Nanobody mutations against a Clostridiales DUF5655 protein

The nanobody covered a surface made mostly of loops on the DUF5655 domain-containing protein of a Clostridiales bacterium, where proline, valine and aromatic side chains lay beside acidic ones. All structures and outcomes here came from computation, not experiment.

Target sequence: MDLAFAELDFFRDGQDKLPIYLALRADFTALAPGCEVRVHKTSISFSAPRPFVYVGFPFRKNYKGWPDRHLVISFNADGPREHPQVVQSTFIRNKLYTIHAVVPYPGELDPELLGMVRFSLHYRNPSGGKT

Starting nanobody: QVQLQESGGGLVQAGGSLRLSCAASGRTDNTVGMGWFRQAPGKEREFVATIYWLNDKTYYTDSVKGRFTISRDNAKNTVYLQMNSLKPDDTAVYYCAARNHFGGRRFGPEEYDYWGQGTQVTVSS

Numbering is sequential along each chain and follows no antibody scheme. In the binder's CDR2, L54 sat among target W66, Q85, V87 and V102, and Y52 rested on target P84. In CDR3, F102 lay against target P84, Q85, P104 and Y105. Each candidate was built on and compared with the best design so far, called the parent.

1. The N55R+K57R variant may well have bound the target far less tightly than the parent. In CDR2, N55 had hydrogen-bonded to the backbone of target H83, P84 and V86, while K57 had grazed target E82. The candidate had no reliable pose. Arginine may have been too long to replace asparagine's bonds, although neither mutation was tested alone.

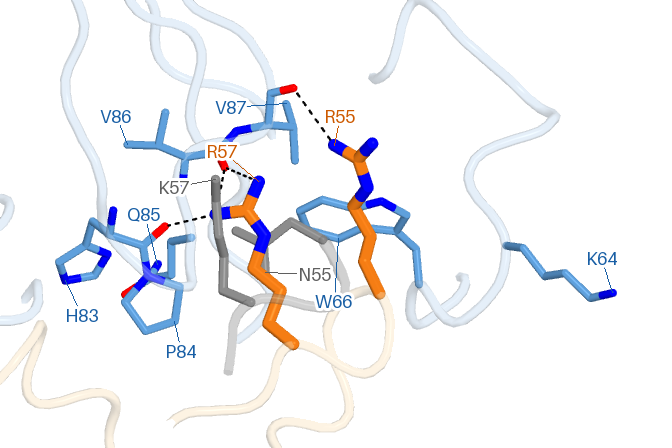
N55R+K57R near target H83, P84 and V86, with old side chains gray, new ones orange and target residues blue. Only one of the repeated predictions is pictured each time, with dashes for its possible hydrogen bonds; only those that persist from model to model count as bonds in the text.

2. For F102Y, the predicted verdict was a loss. Besides its ring contacts, this CDR3 phenylalanine had made a backbone hydrogen bond to target Y105. The tyrosine version could not be placed with confidence. Since tyrosine adds only a hydroxyl, the site probably lacked the room or a polar partner for one.

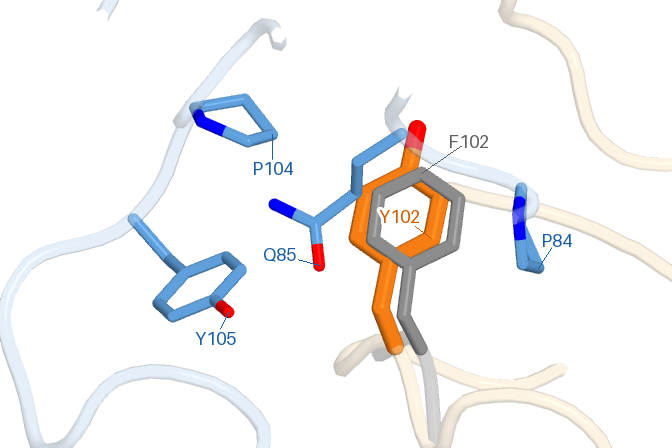
F102Y among target P84, Q85, P104 and Y105.

3. Compared with the parent, the binder carrying N100Q+R105Y showed a large loss of predicted affinity. Both CDR3 residues had made only glancing contact, N100 with target Y105 and R105 with target E82 and E112. The candidate's placement was uncertain, and such light contacts did not explain the size of the loss.

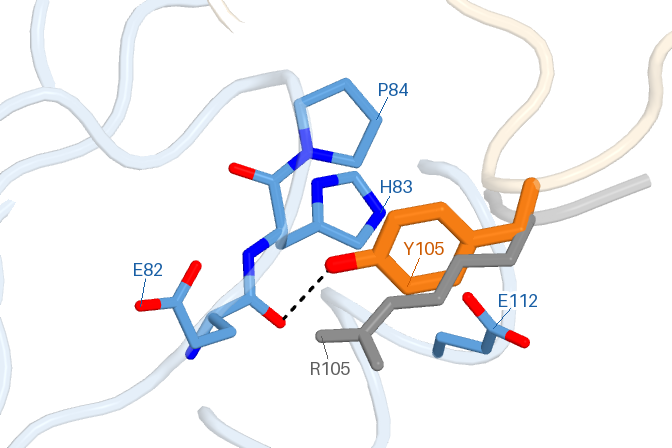
R105Y near target E82, P84 and E112.

4. Once L54K+F102M was made, the modelled interaction was severely undermined, and no dependable pose remained. Binder L54 and F102 had both filled largely nonpolar sites on either side of target Q85. Burying a lysine's charge and trading a flat ring for flexible methionine could each have been costly.

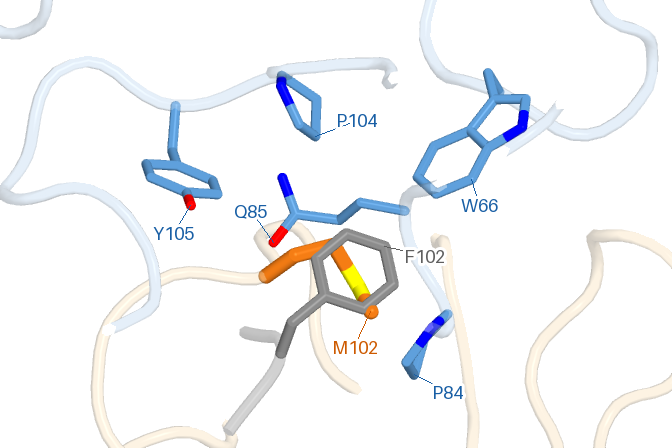
F102M among target W66, P84, P104 and Y105.

5. With E110S+Y112F adopted, the target was expected to be held more tightly, and this candidate became the parent. Neither CDR3 position touched the target steadily, before or after. In CDR2, however, K57 gained contact with target P84 and a hydrogen bond to the target V86 backbone, and Y59 bonded to target E82. Binder N55 lost its bonds to target H83 and V86. The benefit therefore seemed indirect.

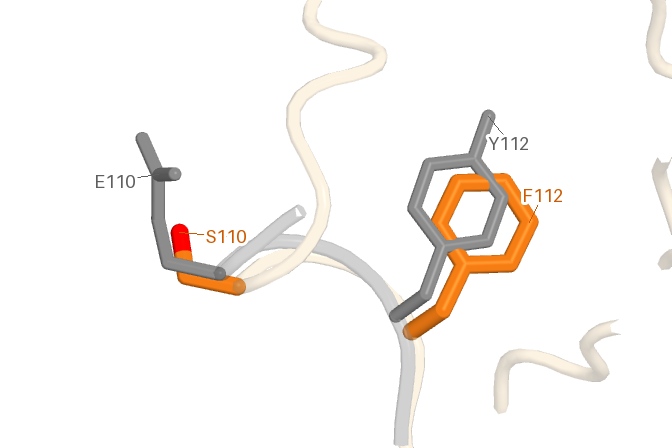
E110S+Y112F on the binder, with no target residue near enough to draw.

6. With Y52L+G104M in place, the binder was predicted to underperform the parent by a wide margin. The ring of binder Y52 had rested on target P84, and the backbone of binder G104 had bonded to target D110. No convincing pose emerged. Losing the ring against proline, or crowding CDR3 with a new side chain, could have been responsible.

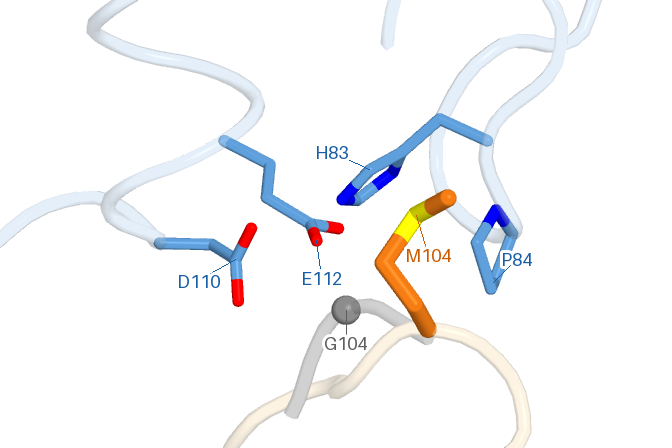
G104M near target H83, P84, D110 and E112.

7. The N30S+R106P variant was predicted to bind much less tightly than the parent. N30 in CDR1 had no lasting target contact, but R106 in CDR3 had formed a salt bridge with target D110. Proline removes that charge and restricts the backbone, making it the likelier culprit, though the candidate's own contacts could not be established.

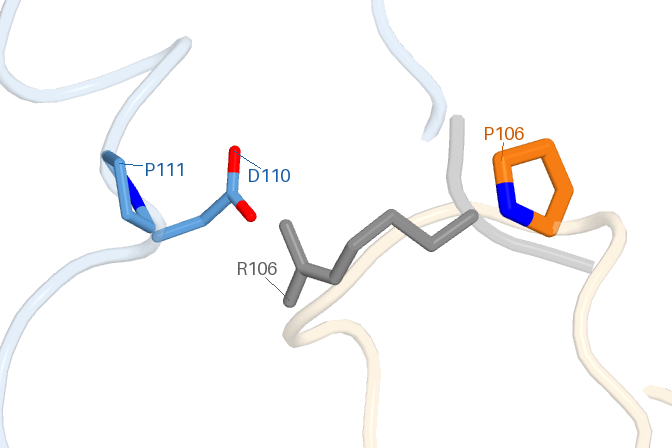
R106P laid onto the parent's pose, beside target D110 and P111.

8. The computed verdict on H101Y was a large loss. This CDR3 histidine had leaned on the ring of target Y105. Tyrosine is also aromatic, yet the candidate found no clear binding position, which suggested that the larger ring did not fit there.

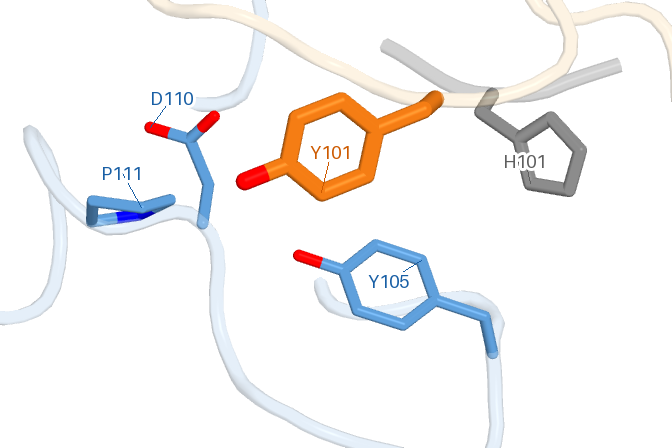
H101Y near target Y105, D110 and P111.

9. Relative to the parent, the binder carrying L54S showed a steep drop in predicted affinity. The CDR2 leucine had nestled among target Y63, W66, Q85, V87 and V102. Small, polar serine gave no trustworthy pose, presumably because it left this hydrophobic pocket unfilled.

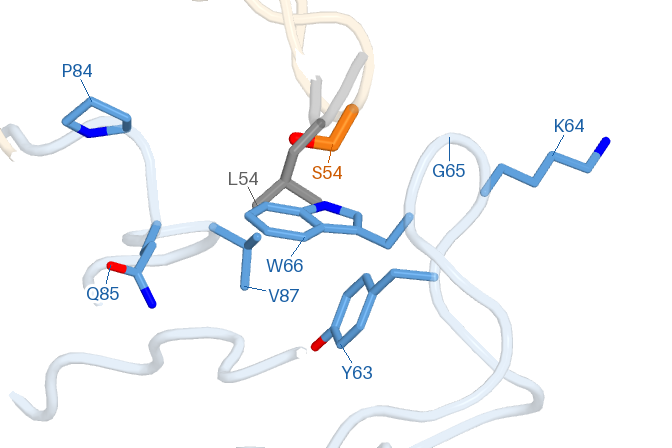
L54S among target Y63, W66, Q85 and V87.

10. Once R105H was made, the predicted interaction was strengthened, and the mutation was carried forward. The CDR3 arginine had lain against target P84 and E112, with a backbone hydrogen bond to the latter. Histidine kept that bond, lay against target E82 and E112, and added another hydrogen bond to E112. A compact polar ring appeared to suit the space between these glutamates. Binder N55 also gained hydrogen bonds to the backbone of target K64.

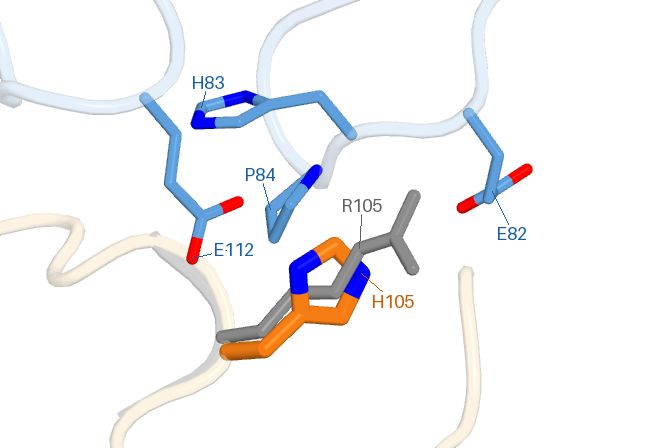
R105H near target E82, P84 and E112.

11. With Y52F+D56N adopted, the target was predicted to be held more tightly, making this the new parent. In CDR2, F52 covered target P84 as tyrosine had, while N56 gave up the aspartate's salt bridge and packing with target K64. Binder N55 also released target K64, and binder R106 lost its salt bridge to target D110. These lost contacts did not explain the gain, and neither mutation could be credited alone.

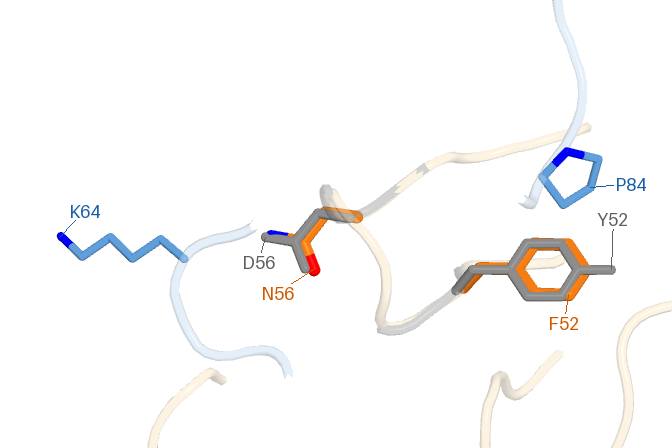
Y52F+D56N beside target K64 and P84.

12. With L54V+G103N in place, the binder fell far short of the parent in predicted binding. In CDR2, the shorter valine still reached target W66, Q85 and V102, but no longer Y63 or V87. In CDR3, N103 brushed target D110, as glycine had, and also P111. Binder K57 lost a bond to the target H83 backbone, and binder H105 shifted its packing from target E82 to P84. An underfilled pocket, a less flexible CDR3 or both may have contributed.

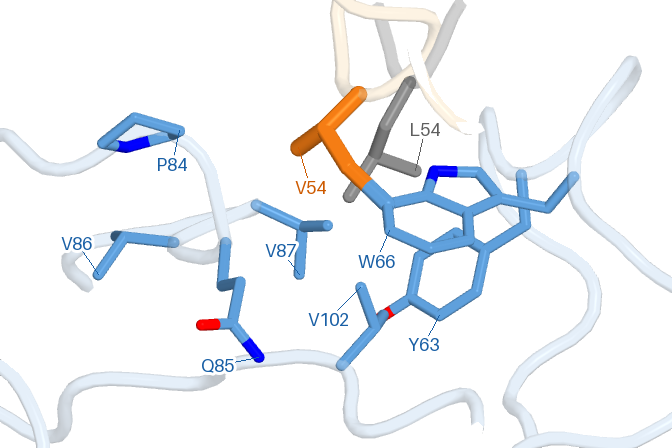
L54V among target Y63, W66, V87 and V102.

13. Taken alone, G104H was predicted to make binding much weaker than in the parent. The CDR3 glycine had hydrogen-bonded through its backbone to target D110, and histidine left the pose unresolved. As with methionine in candidate 6, a bulky side chain may have prevented that close approach.

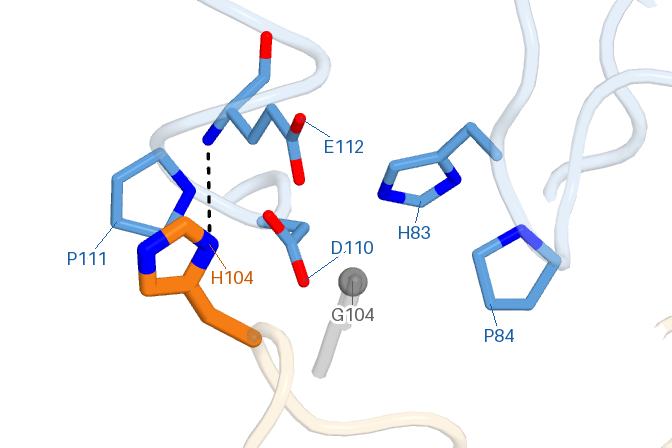
G104H near target H83, D110 and E112.

14. For H105Q, the predicted verdict was a loss. The binder's histidine had both pressed against and hydrogen-bonded to target E82 and E112. Glutamine bonded to the target E82 backbone and kept its own backbone bond to target E112, but lost the packing. Binder V32 and W53 also came off target W66, and binder L54 off target Y63. New contacts, including a restored salt bridge from binder R106 to target D110, apparently did not compensate.

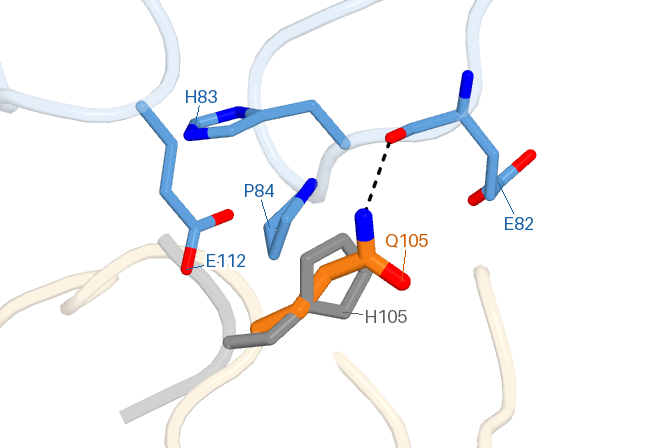
H105Q near target E82, H83 and E112.

15. In comparison to the parent, the binder carrying L54I+Y59V showed a large loss of computed affinity and could not be positioned reliably. In CDR2, L54 had filled the pocket by target W66, while Y59 had covered target E82 and P84 and bonded to E82. Valine lacks tyrosine's reach and hydroxyl, and isoleucine branches closer to the backbone than leucine, so either could have spoiled the fit.

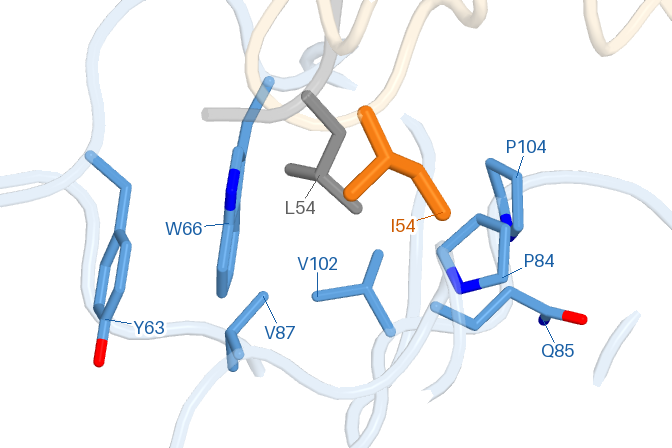
L54I among target Y63, W66, V87 and V102.

16. Once L54F+N55I was made, the predicted interaction was greatly weakened, with no well-defined pose. Binder N55 had by then only skimmed target N62, Y63 and V87, whereas binder L54 had occupied the pocket. Phenylalanine may have been too bulky for it, though isoleucine could also have distorted CDR2.

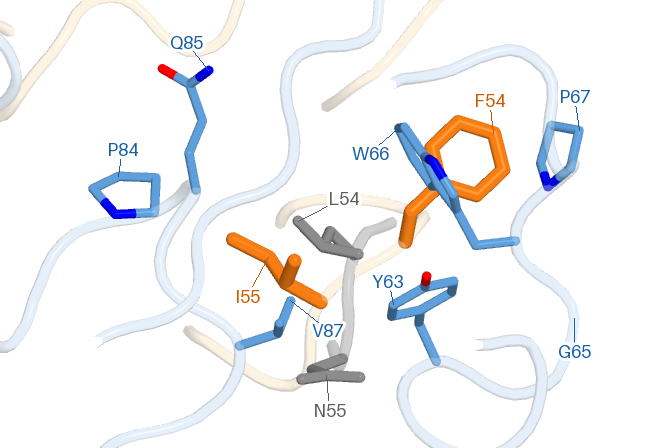
L54F+N55I laid onto the parent's pose, near target Y63, W66 and V87.

17. Had H105R been adopted, the target was expected to be held far more weakly. Restored to CDR3, arginine formed a salt bridge and a backbone bond with target E112 and still touched and bonded to target E82, but it lost histidine's packing against E112. Together with candidates 10 and 14, this suggested that fit mattered more here than charge.

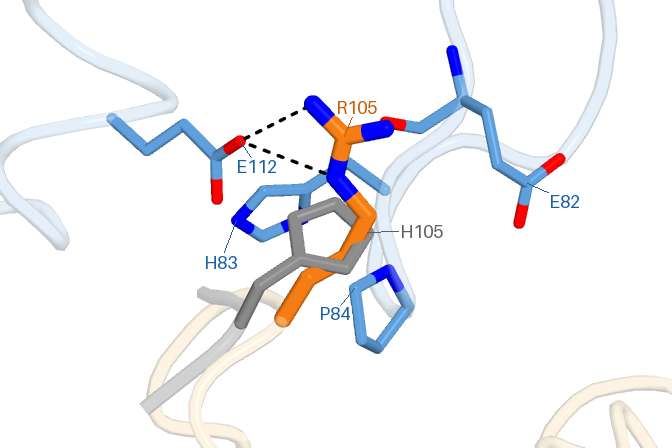
H105R near target E82, P84 and E112.

18. With Y59L+R106G in place, the binder was predicted to underperform the parent badly, and its pose was uncertain. Leucine could not supply the hydrogen bond from binder Y59 to target E82, nor a ring against target P84. Binder R106 had only grazed target P111, but glycine might have loosened CDR3, so the cause remained open.

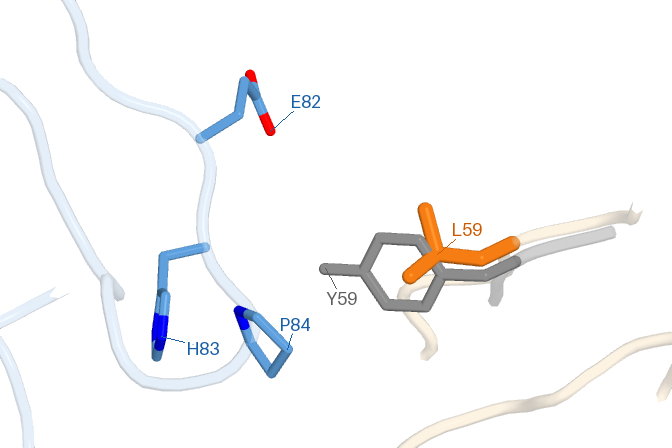
Y59L near target E82, H83 and P84.

The best design was candidate 11, which carried Y52F+D56N+R105H+E110S+Y112F and was predicted to bind far better than the starting nanobody.

Final nanobody: QVQLQESGGGLVQAGGSLRLSCAASGRTDNTVGMGWFRQAPGKEREFVATIFWLNNKTYYTDSVKGRFTISRDNAKNTVYLQMNSLKPDDTAVYYCAARNHFGGHRFGPSEFDYWGQGTQVTVSS

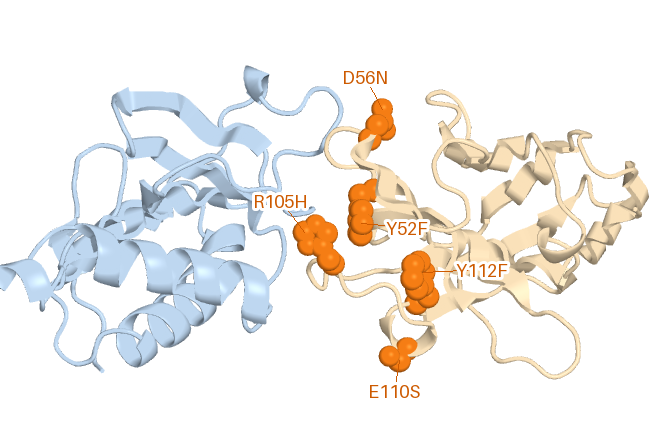
The final complex, with the target pale blue, the binder pale orange and side chains that differ from the start as orange spheres.

The predictions favored a closely fitted hydrophobic center. Binder position 54 wanted leucine in the pocket of target Y63, W66, Q85, V87 and V102. Every candidate that replaced it fared much worse, though only serine was tested alone. Position 102 preferred phenylalanine to tyrosine against target P84, P104 and Y105, and position 101 preferred histidine to tyrosine against target Y105. Around them, binder V32 and W53 covered target W66, and an aromatic ring at binder position 52 covered target P84.

At the acidic edge, the predictions favored histidine at binder position 105, between target E82 and E112, and glycine at 104, with its backbone bonded to target D110. The best design also kept binder K57 and Y59 as polar partners for target E82, along with the S110 and F112 pair outside the interface. The changes to avoid were added bulk at binder positions 101 and 104, polar groups in the hydrophobic center, and trading the close packing of binder H105 for a salt bridge.